The target is an anti-anti-sigma factor from Cohnella.

Target sequence: MKCDIRREDGTVTVVLSGRIGVAEAVELRHRLFPELTAGILGVLLRMDEVADLDSSGLGLLLALRNLSADIGATFEIKNAGAWLGPKLGAVGLASR

Starting nanobody, numbered sequentially along the chain: QVQLVESGGALVQPGGSLRLSCAASGFTVRNYPMRWYRQAPGKEREWVATILPRTGSPAYEDSVKGRFTISRDDARNTVYLQMNSLKPEDTAVYYCAKVTANKGRSTPEISWGQGTQVTVSS

This is the structural model for those sequences.
Amino acid sequence: MKCDIRREDGTVTVVLSGRIGVAEAVELRHRLFPELTAGILGVLLRMDEVADLDSSGLGLLLALRNLSADIGATFEIKNAGAWLGPKLGAVGLASR
Amino acid sequence: QVQLVESGGALVQPGGSLRLSCAASGFTVRNYPMRWYRQAPGKEREWVATILPRTGSPAYEDSVKGRFTISRDDARNTVYLQMNSLKPEDTAVYYCAKVTANKGRSTPEISWGQGTQVTVSS
Repeated sequence: MKCDIRREDGTVTVVLSGRIGVAEAVELRHRLFPELTAGILGVLLRMDEVADLDSSGLGLLLALRNLSADIGATFEIKNAGAWLGPKLGAVGLASR
Repeated sequence: QVQLVESGGALVQPGGSLRLSCAASGFTVRNYPMRWYRQAPGKEREWVATILPRTGSPAYEDSVKGRFTISRDDARNTVYLQMNSLKPEDTAVYYCAKVTANKGRSTPEISWGQGTQVTVSS
């Protein structure tokens, strides 16, 4: 798994690639959740290079959406691809 | 039902101070992210400060850090913006905003006040 985190003008952009399983979800939680502070207005995930995502990865995405909502930040997933879109839809996550 | 009424805007000289108030009704300010935005003439409305629910954790746009302080009085259901060391570039209409998460949507709902004019000029 590779994860690139950028912060620009109150937006946290996260570029994810590879496989996101249990170990990766734990690592992402530790790296991402501290970034979501009162100064963050938006969270953007780019997932076009994600090759695999299990239930732990889906759980992380739901927790991230919930935390974004708690601080009033927008939450968006972009470029999820054809295989990932249905998985996200099944748990109530929108993708573009 | 939700109402936000800003007050305290005035004409002040550079280096001066001003305290804006946002009296809220129809909801409890402690339970929602509350923000101040500002809109200068000919510009888009821009974020200035946020205070998070319950903890009251604040954050500020870089150009106002150290000069502005957001705070909340839960007993009066009111949010404040203390503005010190005011500069001409702080001239704008200042808006109080309530941010409501909208489950299943990427964009939260924002409820706005009417705005209060702050003018910094010699």

Every structure and effect described here is a computed prediction, not a laboratory measurement.

The first mutant, L52Y in CDR2, is predicted to weaken binding greatly. The binder's Leu52 rests against the target's Ala38 and Ile71, whereas the tyrosine version has no reliable binding pose. A large ring with a polar tip probably fits poorly against these nonpolar side chains. The starting design remains the parent sequence, the best so far and the basis for each comparison.

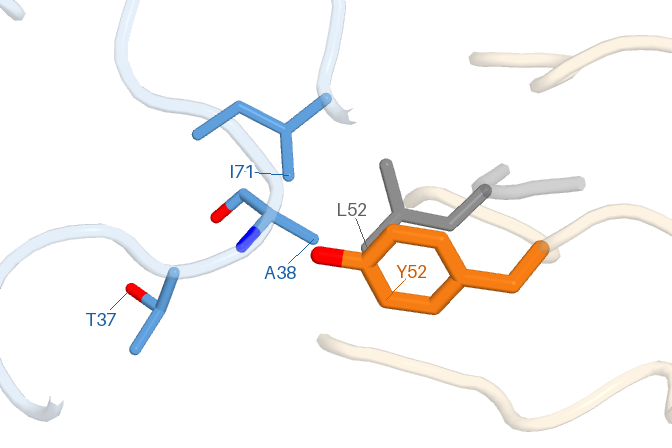
L52Y, with the old side chain in gray, the new one in orange and target residues Thr37, Ala38 and Ile71 in blue. Here and below, any dashes link polar atoms that lie close in one sampled model; the text follows the consensus of the predictions, so the two can differ.

Pairing R35L in CDR1 with A59H in CDR2 weakens predicted binding. In the parent, Arg35 hydrogen-bonds to the backbone of target Gly72, and Ala59 touches target Ala38. The mutant cannot be placed with confidence. Leucine's side chain cannot make that bond and histidine may be too bulky, so either could be responsible.

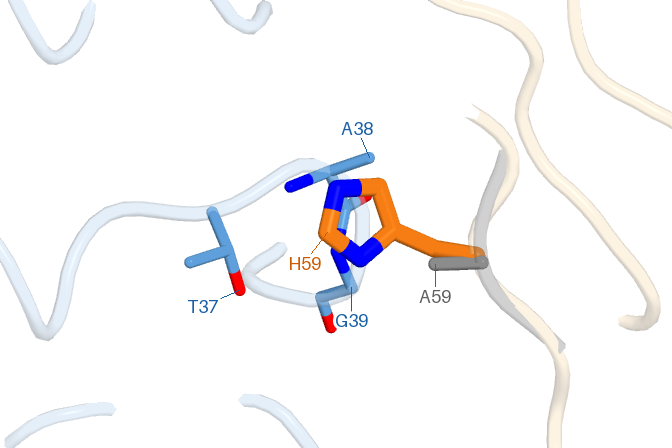
A59H overlaid on the parent's pose, with target Thr37, Ala38 and Gly39.

P53A in CDR2 and V99E in CDR3 together are expected to weaken binding sharply. The parent's Pro53 only grazes target Asp70, while its Val99 lies against target Gly72. No dependable complex emerges for the mutant. Burying a negative charge beside that glycine is a plausible cost, though losing the proline may also matter.

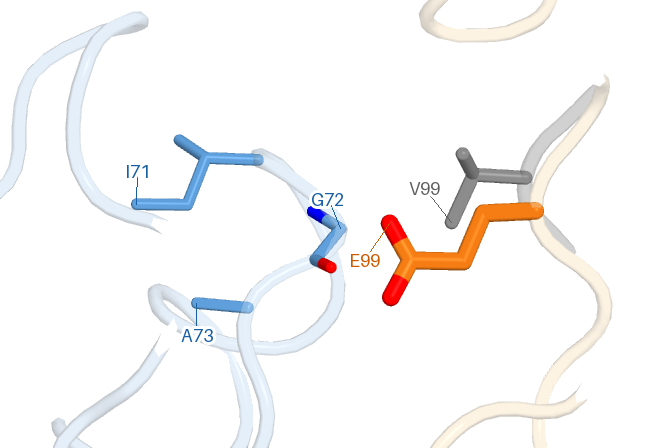
V99E overlaid on the parent's pose, with target Ile71, Gly72 and Ala73.

T107S in CDR3 leaves predicted binding essentially unchanged. Both threonine and serine merely brush Thr74 on a target strand, suggesting that the extra methyl group contributes little here. The parent keeps threonine.

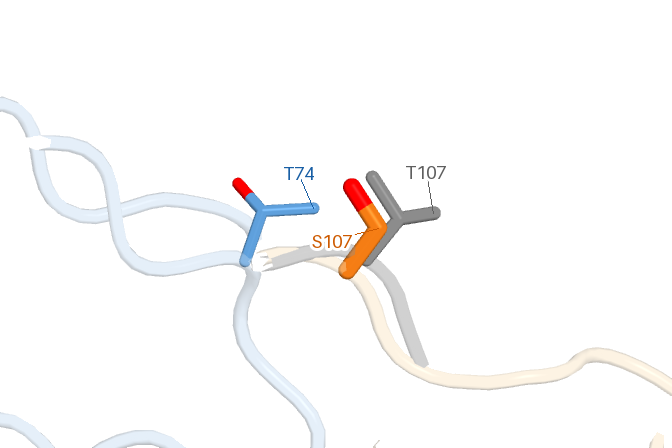
T107S beside target Thr74.

With P58L in CDR2 and V99N, modelled binding stays about level. Binder position 58 hardly reaches target Ala38 in either form. Asn99 trades valine's packing for a hydrogen bond to the target's Gly72 backbone. Elsewhere, the binder's Arg35 gains a bond to the backbone of target Ile71, while its Ala101 loses contact with target Ala69. These gains and losses may cancel, and neither replacement is kept.

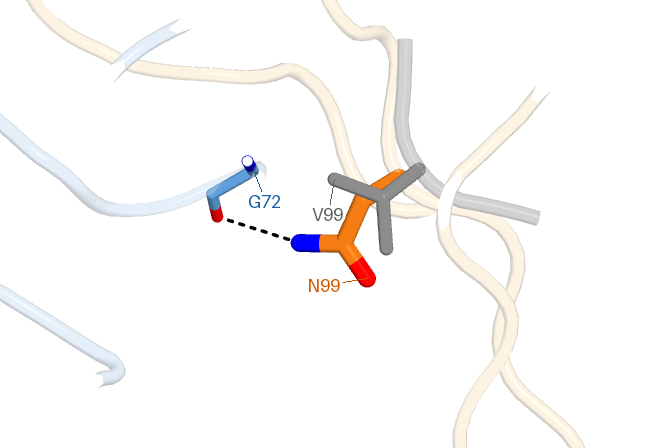
V99N beside target Gly72.

P33V in CDR1 is predicted to strengthen binding. The binder's Pro33 contacts target Ile71 and Gly72, while Val33 contacts only Ile71, so the contacts alone do not explain the gain. Branched, nonpolar valine may fit the isoleucine more snugly, or removing proline may relax the binder's backbone. This mutant becomes the parent sequence.

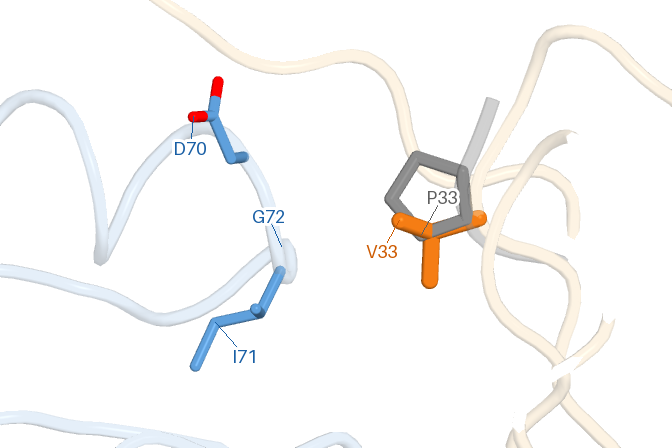
P33V with target Asp70, Ile71 and Gly72.

Combining L52D with T107E brings a steep fall in predicted binding. In the current parent, Leu52 meets target Ala38 and Ile71, and Thr107 now sits against target Thr74. The mutant's placement is uncertain. Aspartate seems ill suited to a nonpolar patch, where it would have to shed water, but its effect cannot be separated from the glutamate's.

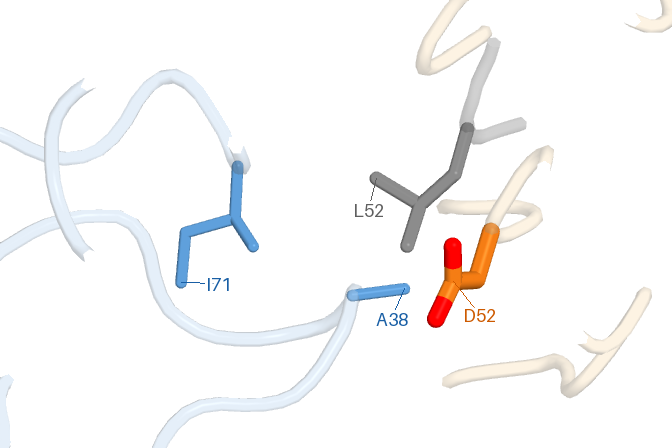
L52D with target Ala38 and Ile71.

V33A with A59I is predicted to weaken binding severely. The parent's Val33 leans on target Ile71 and its Ala59 on target Ala38, but the mutant finds no convincing pose. Shortening the first side chain may leave a gap, while enlarging the second may crowd the target loop.

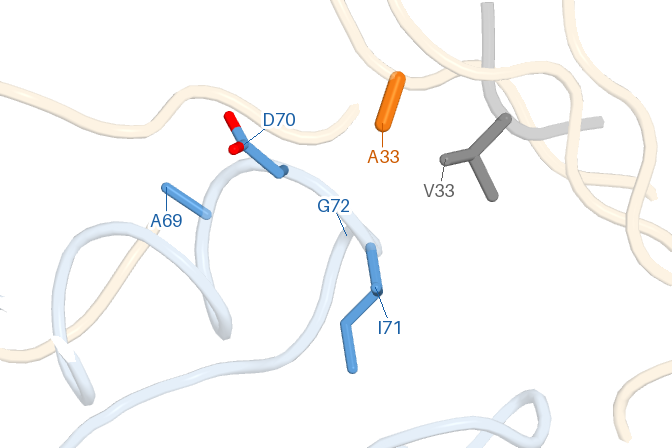
V33A with target Ala69, Asp70, Ile71 and Gly72.

For V33Y together with S57E in CDR2, computed binding is much weaker. The binder's Val33 had nestled against target Ile71, with Ser57 only skimming target Ala38, and the new contacts cannot be reliably assigned. Tyrosine may overfill the space that valine occupies, although the added charge could contribute.

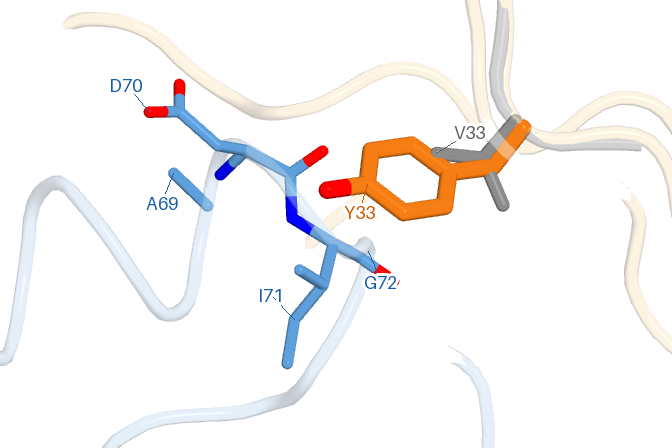
V33Y overlaid on the parent's pose, with target Ala69, Asp70, Ile71 and Gly72.

V33I alone makes no appreciable difference to predicted binding. Ile33 preserves the contact with target Ile71, but the binder's Leu52 loses its own contact with that residue. A slightly larger aliphatic side chain thus appears tolerable, perhaps at its neighbour's expense. Valine stays.

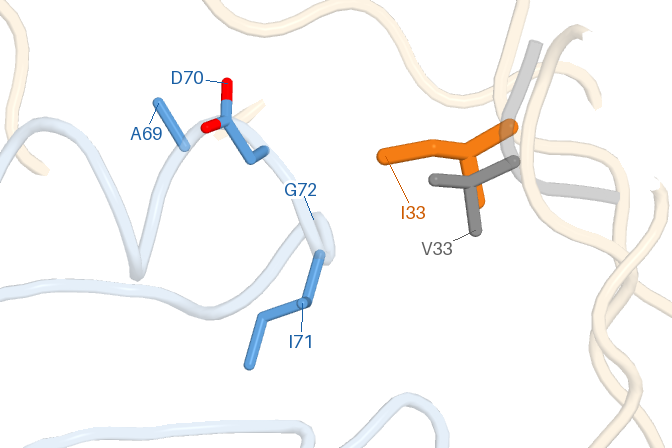
V33I with target Ala69, Asp70, Ile71 and Gly72.

L52Y, this time with R105N in CDR3, is expected to weaken binding substantially. The parent's Leu52 bridges target Ala38 and Ile71, whereas its Arg105 has only glancing contact with target Phe75. The mutant has no well-defined pose. Since L52Y alone was similarly damaging in the starting design, tyrosine is the likelier cause.

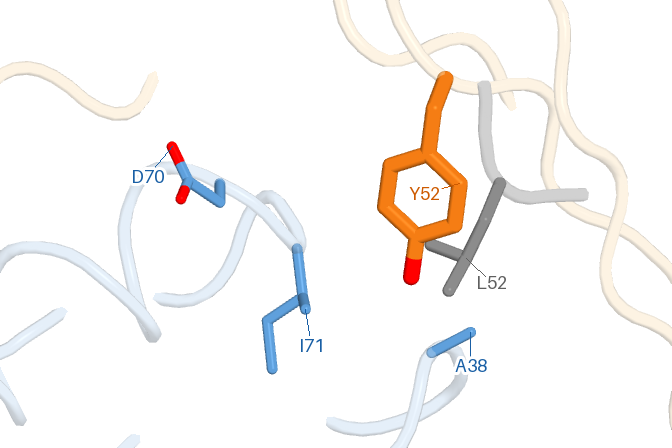
L52Y with target Ala38, Asp70 and Ile71.

The adjacent replacements P58L and A59V greatly weaken modelled binding. The binder's Pro58 scarcely meets target Ala38, while Ala59 sits directly against it, and the mutant gives no trustworthy complex. P58L was tolerated alongside V99N, so suspicion falls on position 59, where even valine may be too large.

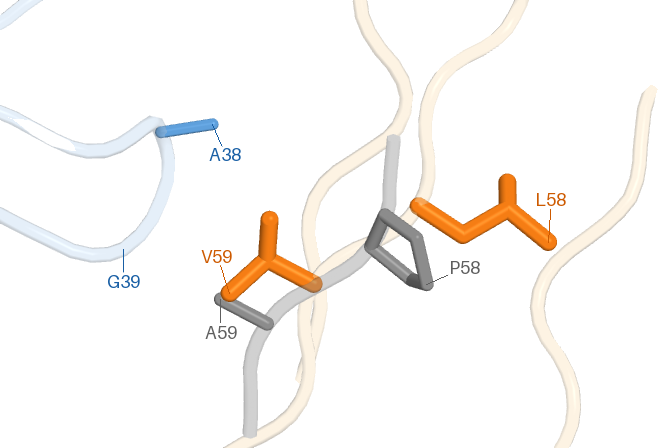
A59V and P58L with target Ala38 and Gly39.

When V33I accompanies L52F, predicted binding drops a long way. The parent's Val33 and Leu52 both touch target Ile71, with the leucine also reaching target Ala38. How the mutant would sit is unclear. V33I alone was neutral, which points to phenylalanine and suggests that an aromatic ring fits poorly at position 52 even without a hydroxyl group.

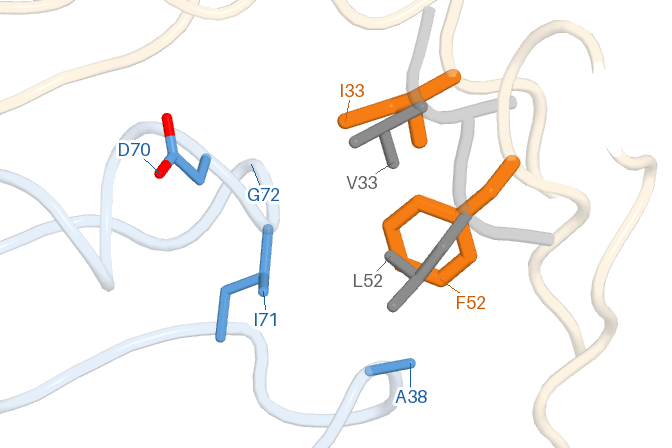
L52F and V33I with target Ala38, Asp70, Ile71 and Gly72.

A101P and K103Y, both in CDR3, are predicted to strengthen binding. Pro101 retains alanine's contact with target Ala69. The binder's Lys103 had no lasting partner, but Tyr103 lies along Arg65, Asn66 and Ala69 of a target helix and hydrogen-bonds to its Asp70. Tyrosine's broad ring and polar tip plausibly explain the gain, though proline may also help by stiffening the loop. Both enter the parent sequence.

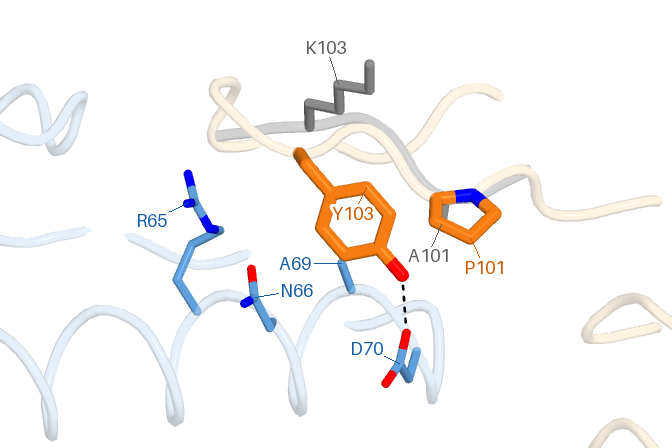
K103Y and A101P with target Arg65, Asn66, Ala69 and Asp70.

The CDR3 pair N102G and S106T weakens predicted binding markedly. Binder position 102 still just brushes target Ala69, and position 106 keeps its backbone-to-backbone hydrogen bond with target Phe75, so the contacts leave the loss unexplained. Flexible glycine or branched threonine might make the loop's bound shape less favorable.

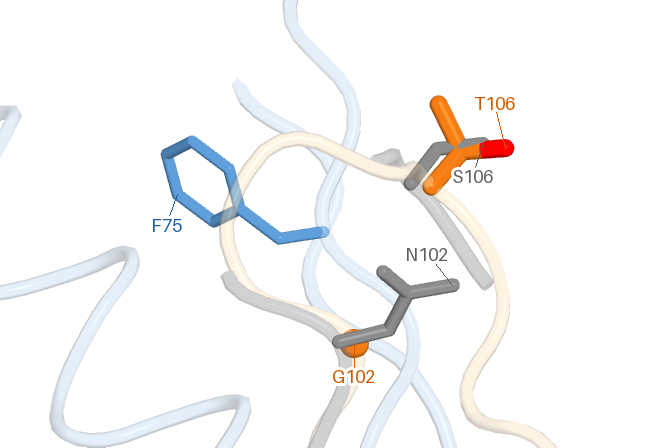
S106T and N102G with target Phe75.

Introducing S57D in CDR2 with I110Y in CDR3 strengthens computed binding. Asp57, like serine before it, only grazes target Ala38. The binder's Ile110 had no consistent contact, and Tyr110 just reaches target Gly72. Such marginal contacts neither explain the improvement nor show which replacement supplies it. Both are carried forward.

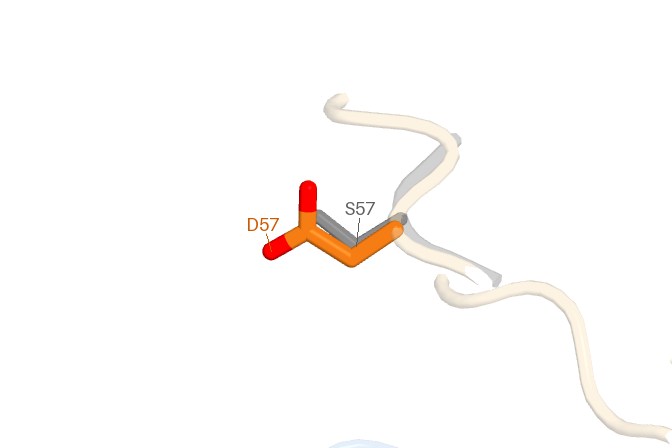
S57D, with no target residue near enough to be drawn.

R35Y is predicted to weaken binding drastically. The parent's Arg35 lies against target Gly72 and hydrogen-bonds to the backbones of target Ile71 and Gly72, while the mutant lacks a credible pose. A rigid tyrosine probably cannot reproduce arginine's flexible reach and multiple hydrogen-bond donors. Arginine is retained.

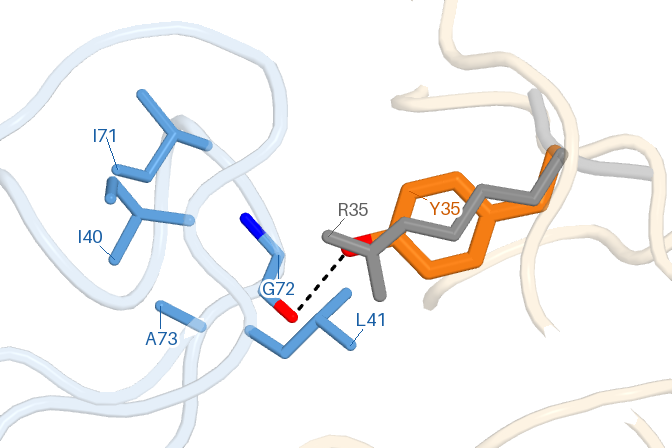
R35Y with target Ile40, Leu41, Ile71, Gly72 and Ala73.

The best design overall carries P33V, S57D, A101P, K103Y and I110Y. It is predicted to bind far more strongly than the starting nanobody, and its interface is modelled with confidence.

Final sequence: QVQLVESGGALVQPGGSLRLSCAASGFTVRNYVMRWYRQAPGKEREWVATILPRTGDPAYEDSVKGRFTISRDDARNTVYLQMNSLKPEDTAVYYCAKVTPNYGRSTPEYSWGQGTQVTVSS

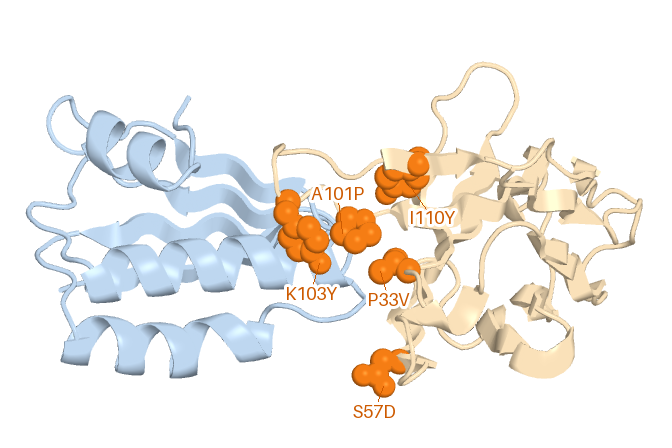
The whole final complex, with the target in pale blue, the binder in pale orange and side chains that differ from the start as orange spheres.

The predictions favor a binder that covers the target's Ala38 and Ile71 with compact, mostly nonpolar side chains: valine or isoleucine at 33, leucine at 52 and alanine at 59, supported by Thr50. Beside them, framework Trp47 covers target Gly39 and Leu41. The backbone of target Ile71 and Gly72 calls for hydrogen bonds, which the binder's Arg35 supplies, while position 99 meets Gly72 with valine and appears to accept asparagine.

In CDR3, the favored arrangement sets Pro101 and Tyr103 against the target helix, pairs the backbone of Ser106 with target Phe75, and lays Thr107 and Pro108 against target Thr74. The binder's Asp57 and Tyr110 are favored as a pair at the rim, for reasons that remain unclear.

The predictions argue most directly against tyrosine at 35 or 52. Paired replacements also caution against leucine at 35, phenylalanine or aspartate at 52, larger side chains at 59, alanine or tyrosine at 33, glutamate at 99, and N102G combined with S106T. Added aromatic bulk looks most useful at the edge of the interface, where it can reach new target surface without crowding the centre.